Researcher: A loop glutamine, just past the end of a helix, stands out at this site on a glutaredoxin domain-containing protein from Chloroflexota. The binder is an antibody Fv.

The target sequence is: MDRELVMYVRDSYCPGVALARDLLTRYQIPYREVSIDSDPANADRLKAWTHGYSVPTLILAHPGADTPYTDFLPRPTDRSIKGYDRGPMITEPNNRDLENWLHKNGFLDKPYSR

The starting design is: VH: QVQLQQSGPRLVRPSQTLSLTCAISGDSVSNVWVAWSWIRQSPSRGLEWLGRTFYANKWTNYYAVSVKSRITVNPDTSRNQFTLQLNSVTPEDTALYYCARAARIRATIFVFDYWGQGTLVTVSS VL: QSALTQPASVSGSPGQSITISCTGTSSDLGDWAYVSWYQQHPDKAPKVLLYDVDKRPSGVSSRFSGSKSGNTASLTISGLQAEDQADYHCSSQEDITRWVFGGGTKLTVL

How does the antibody meet that glutamine?

Modeller: Every structure and binding effect here is computed, so however reasonable it looks, none is a measurement. Numbering runs sequentially along each chain, with H: for heavy, L: for light and no prefix for the target.

The glutamine is Gln28. It hydrogen bonds to the backbones of H:Val32 and H:Val34, while H:Phe54 and H:Phe110 lie against it. Another target stretch, around Asp109 and Lys110, meets CDR-H3 and CDR-L1.

Researcher: With that as the working design, what does H:Trp33Ile in CDR-H1 do?

Modeller: It is computed to be unfavorable. The tryptophan rests against target Met1 and Pro30, and with isoleucine the candidate has no reliable predicted pose. A flat aromatic ring probably covers the proline better than a short, branched side chain can.

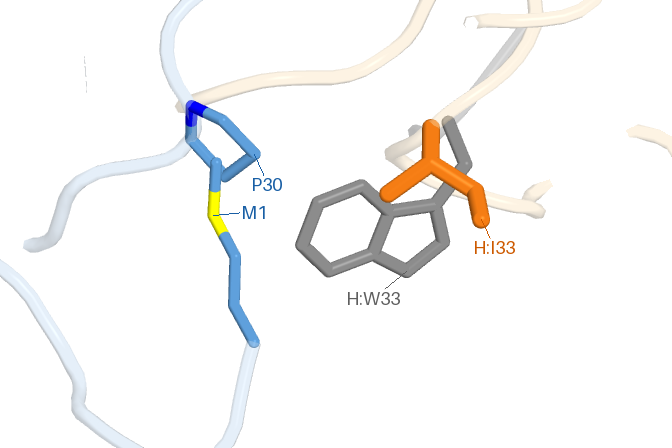
H:Trp33Ile beside target Met1 and Pro30, with the old side chain gray, the new one orange and target residues blue. The close-ups each come from a single predicted structure, whose polar contacts are dashed; only those that persist from model to model count as bonds in the text.

Researcher: And H:Thr108Arg in CDR-H3?

Modeller: That mutation is expected to hurt. Threonine touches target Leu108 and hydrogen bonds with both the backbone and side chain of Asp109. The arginine candidate cannot be placed with confidence, perhaps because a long, charged side chain cannot reproduce such close-range bonding, even beside an aspartate.

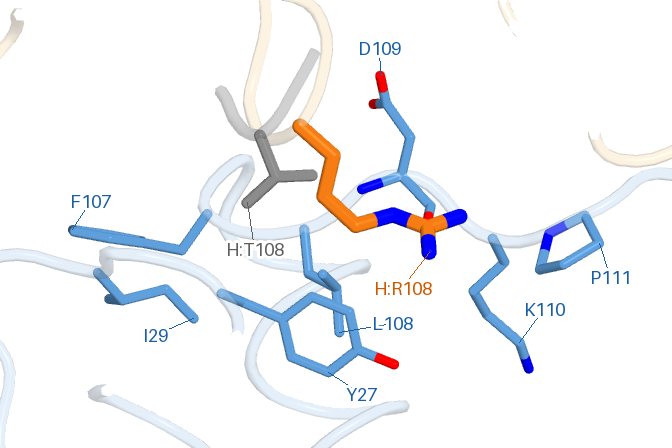
H:Thr108Arg with target Tyr27, Ile29 and the stretch from Phe107 to Pro111.

Researcher: What about H:Ile109Tyr, next door?

Modeller: Tyrosine there is computed to be unfavorable. Isoleucine lies against target Asp109 and bonds to it through its own backbone, whereas the candidate has no dependable pose. Tyrosine offers the same backbone, so the bulk of its ring may be the difficulty.

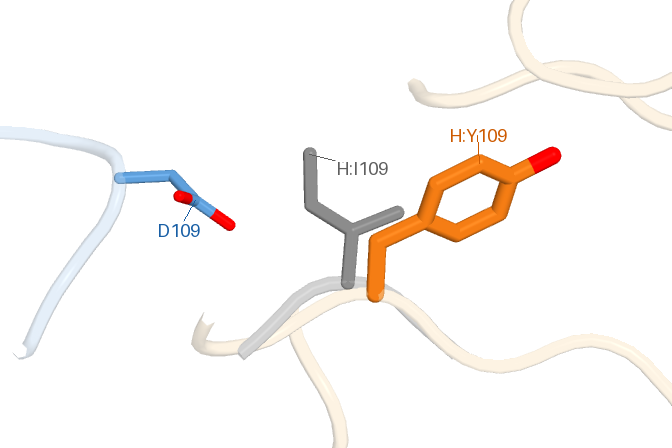
H:Ile109Tyr beside target Asp109.

Researcher: How does L:Glu94Met in CDR-L3 fare?

Modeller: It is expected to hurt. The glutamate only grazes target Tyr27, yet methionine leaves the arrangement of the complex uncertain. So slight a contact does not explain the result.

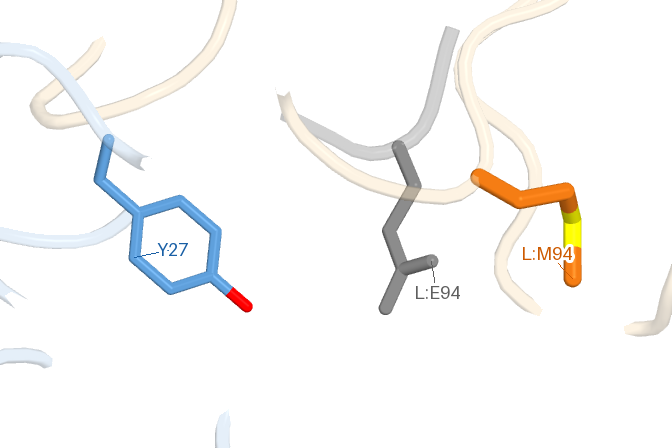
L:Glu94Met laid onto the working design's pose, near target Tyr27.

Researcher: What happens with H:Ala56Gly in CDR-H2?

Modeller: The change is computed to be unfavorable. Alanine just brushes target Ile29 and Tyr31, and no trustworthy pose emerges with glycine. Removing the methyl group may loosen the loop or take away a little useful nonpolar surface.

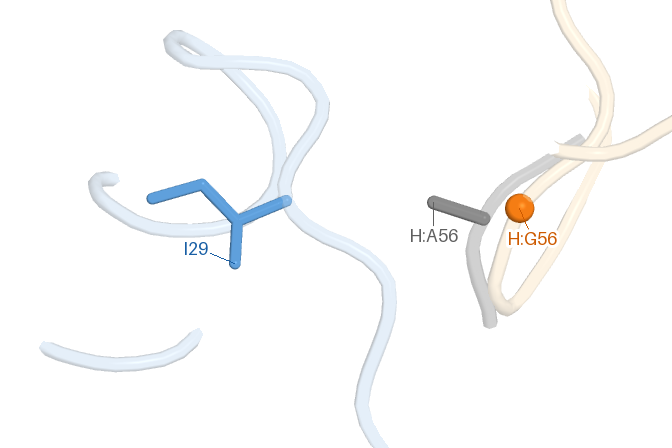
H:Ala56Gly beside target Ile29.

Researcher: Suppose H:Asn57Gln in CDR-H2 comes together with L:Trp32Asp in CDR-L1?

Modeller: The pair is expected to hurt. In the working design, the asparagine sits against target Tyr31 and the tryptophan's backbone bonds to target Lys110. The candidate's contacts are too uncertain to describe. One mutation lengthens an amide and the other swaps a large ring for a small acid, and this comparison cannot separate their effects.

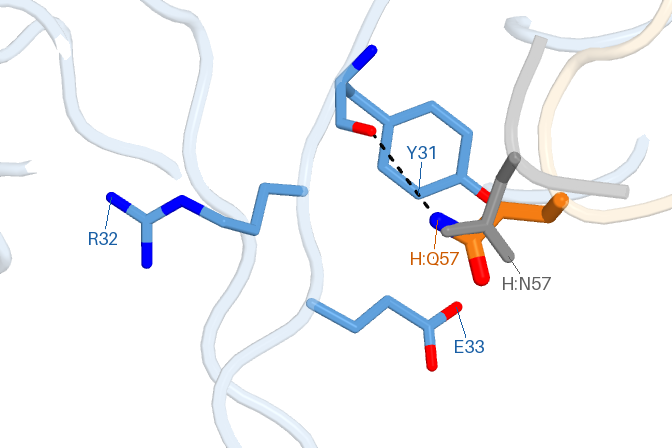
H:Asn57Gln with target Tyr31, Arg32 and Glu33.

Researcher: And H:Phe54Ser, also in CDR-H2?

Modeller: Serine is computed to be unfavorable. The phenyl ring spans target Thr25, on the helix, and Gln28, and without it there is no convincing pose. A small hydroxyl side chain probably leaves that surface uncovered.

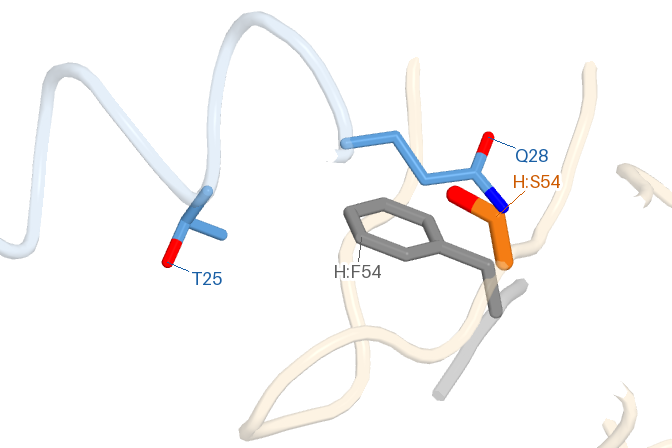
H:Phe54Ser with target Thr25 and Gln28.

Researcher: Back in CDR-H1, what does H:Trp33Tyr do?

Modeller: It is computed to be about neutral, so tryptophan stays. Tyrosine keeps the contact with target Pro30 and gives up the one with Met1. Taken with the isoleucine result, this suggests that an aromatic face on the proline matters more than reaching the methionine.

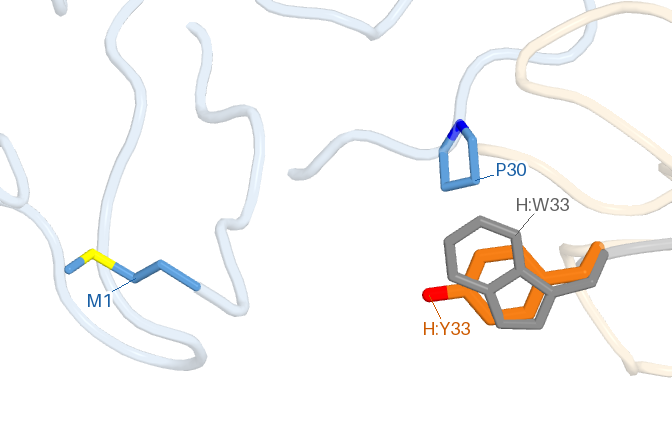
H:Trp33Tyr with target Met1 and Pro30.

Researcher: What about H:Val32Phe in the same loop?

Modeller: Phenylalanine there is expected to hurt. Valine nestles against target Pro30 while its backbone bonds to Gln28, and the candidate cannot be reliably positioned. The larger ring may crowd a spot where the backbone needs to come close.

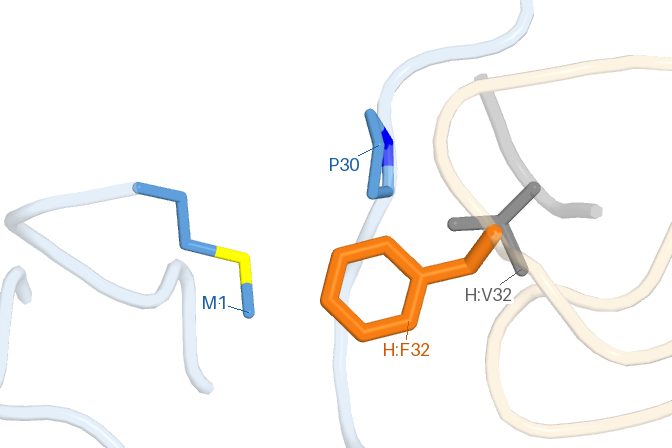
H:Val32Phe near target Met1 and Pro30.

Researcher: How does H:Ala56Lys compare?

Modeller: It is computed to be unfavorable. Alanine's faint contact with target Ile29 and Tyr31 gives way to an uncertain pose. Lysine may be too long, or its charge too costly to bury beside those largely nonpolar residues.

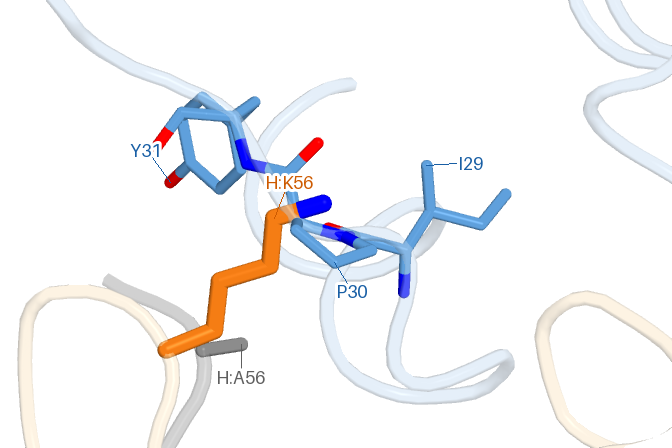
H:Ala56Lys laid onto the working design's pose, with target Ile29, Pro30 and Tyr31.

Researcher: And H:Thr60Glu, further along CDR-H2?

Modeller: It is expected to make little difference. Either side chain lies against target Thr25, and H:Asn57 picks up a contact with target Glu33 without evident benefit. The position seems to tolerate a longer, charged residue. The working design remains the starting sequence.

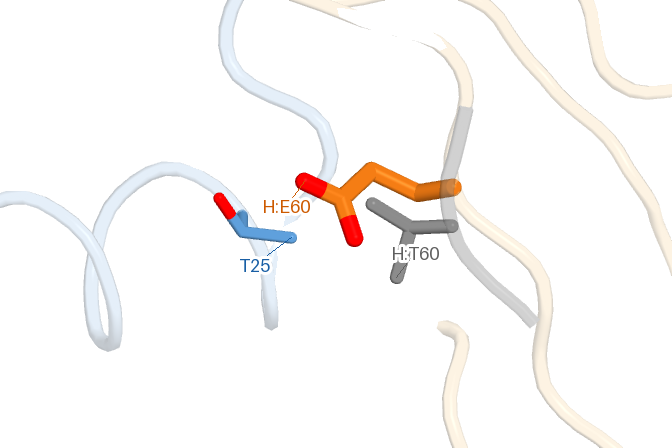
H:Thr60Glu beside target Thr25.

Researcher: What does H:Ala35Ser in CDR-H1 do?

Modeller: This mutation is computed to be favorable, and it enters the working design. Serine, like alanine, only skims target Gln28. The differences lie elsewhere: H:Ala56 now meets Gln28, while L:Ile96 loses its contact with that residue and L:Tyr34 loses its contact with target Asp109. The hydroxyl may subtly shift how the loops sit, but the contacts give no clear reason for the gain.

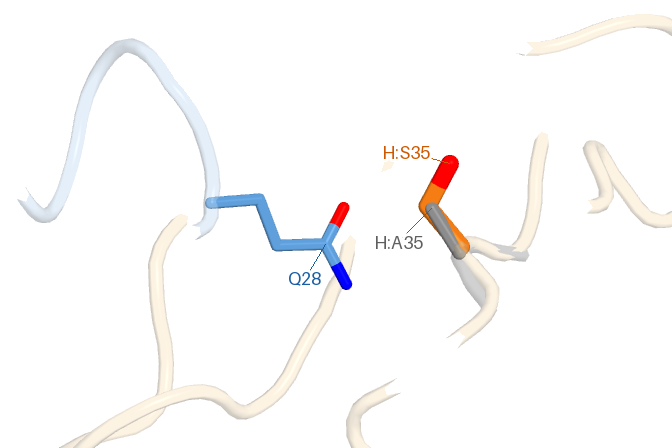
H:Ala35Ser near target Gln28.

Researcher: On that background, what about L:Glu94Pro with L:Ile96Pro in CDR-L3?

Modeller: Together they are expected to help greatly, and both are carried forward. L:Glu94 has no consistent target contact at this stage, and its replacement just reaches target Tyr112. L:Pro96 lies against target Tyr27 and Tyr112, as the isoleucine does in this background.

Further off, H:Arg104 gains contact with target Pro30, H:Thr108 meets target Ile29, and the L:Trp32 side chain bonds to the backbone of target Lys110. H:Ala107 leaves target Leu108, and L:Asp95 loses its salt bridge to target Arg26. Proline restricts backbone motion, so the pair may hold the loop in a shape that seats its neighbors better. Neither mutation can be credited alone.

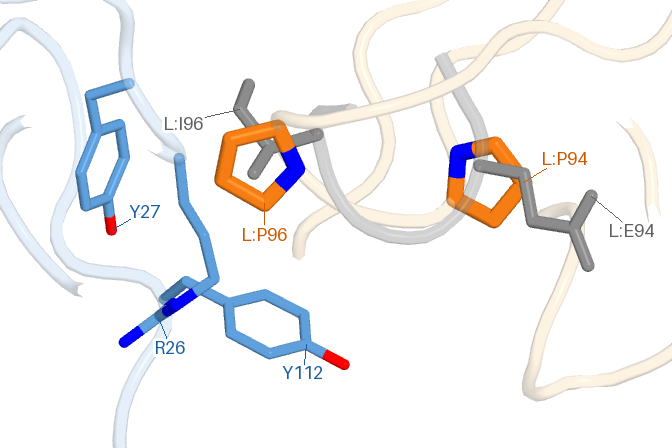
L:Glu94Pro and L:Ile96Pro with target Arg26, Tyr27 and Tyr112.

Researcher: What does L:Trp32Asp do by itself in this working design?

Modeller: It is computed to be unfavorable. Tryptophan covers target Lys110 and Tyr112, bonds to the backbones of Lys110 and Pro111, and also bonds to Lys110 through its own backbone. Aspartate hardly reaches the lysine, and a new contact between L:Tyr34 and target Tyr112 does not compensate. An opposite charge near a lysine seems a poor substitute for the indole's broad surface and hydrogen bond donor.

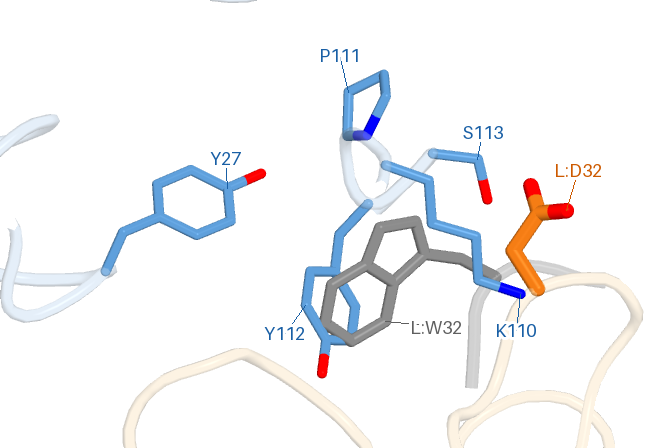
L:Trp32Asp with target Tyr27, Lys110, Pro111 and Tyr112.

Researcher: And H:Ala56Val?

Modeller: Valine is expected to help, and it joins the working design. It keeps alanine's contact with target Gln28 and extends to Tyr31. A modestly larger nonpolar side chain plausibly fills space that glycine leaves empty and lysine fits poorly, although those candidates have the starting design as their background.

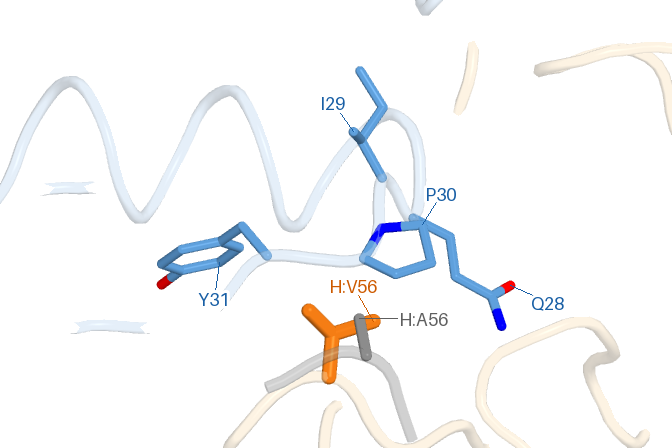
H:Ala56Val with target Gln28, Ile29, Pro30 and Tyr31.

Researcher: How about H:Arg106Pro in CDR-H3 together with L:Pro96Leu?

Modeller: That combination is computed to be strongly unfavorable, and neither mutation is kept. H:Pro106 rests against target Asp109, which the arginine scarcely touches. L:Leu96 retains the contact with target Tyr27 but loses Tyr112, and L:Trp32 loses its hydrogen bonds to target Lys110 and Pro111. A looser light-chain hold on that stretch could explain the drop, but either mutation, or both, might cause it.

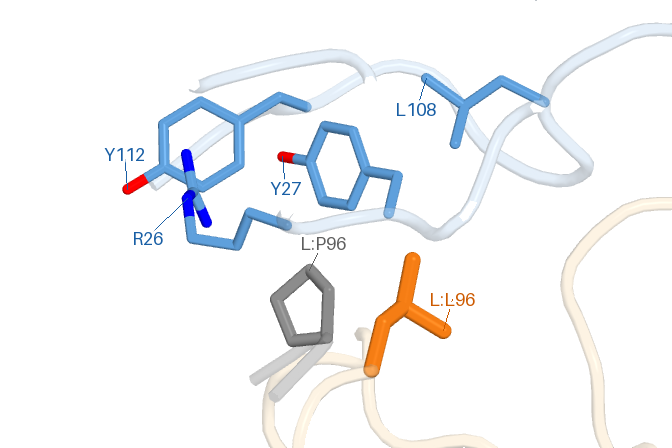
L:Pro96Leu with target Arg26, Tyr27, Leu108 and Tyr112.

Researcher: Which candidate ranks highest overall?

Modeller: The one carrying H:Ala35Ser, H:Ala56Val, L:Glu94Pro and L:Ile96Pro. It is computed to be far more favorable than the start, and its interface is predicted with confidence.

Its sequence is: VH: QVQLQQSGPRLVRPSQTLSLTCAISGDSVSNVWVSWSWIRQSPSRGLEWLGRTFYVNKWTNYYAVSVKSRITVNPDTSRNQFTLQLNSVTPEDTALYYCARAARIRATIFVFDYWGQGTLVTVSS VL: QSALTQPASVSGSPGQSITISCTGTSSDLGDWAYVSWYQQHPDKAPKVLLYDVDKRPSGVSSRFSGSKSGNTASLTISGLQAEDQADYHCSSQPDPTRWVFGGGTKLTVL

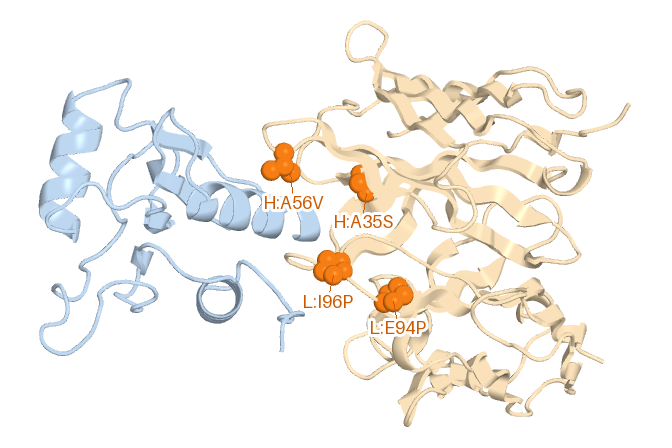
The whole final complex, with the target pale blue, the binder pale orange and the side chains that differ from the start as orange spheres.

Researcher: So what does this target want from a binder?

Modeller: Around target Gln28 and Pro30, the predictions favor close backbone hydrogen bonding from CDR-H1, with a compact valine at H:32 and aromatic rings at H:33 and H:54. They also prefer serine to alanine at H:35, and a small branched hydrophobe at H:56 that reaches target Tyr31.

Along target Asp109 to Tyr112, they favor threonine's short hydroxyl side chain at H:108, isoleucine at H:109 and tryptophan at L:32. Prolines at L:94 and L:96 are favored as a pair, with the latter against target Tyr27 and Tyr112.

They argue against bulky rings at H:32 or H:109, long positive side chains at H:56 or H:108, glycine at H:56, methionine at L:94, and removing the rings at H:33, H:54 or L:32. In these models, close fit and backbone hydrogen bonds appear to count for more than placing an opposite charge beside a charged target residue.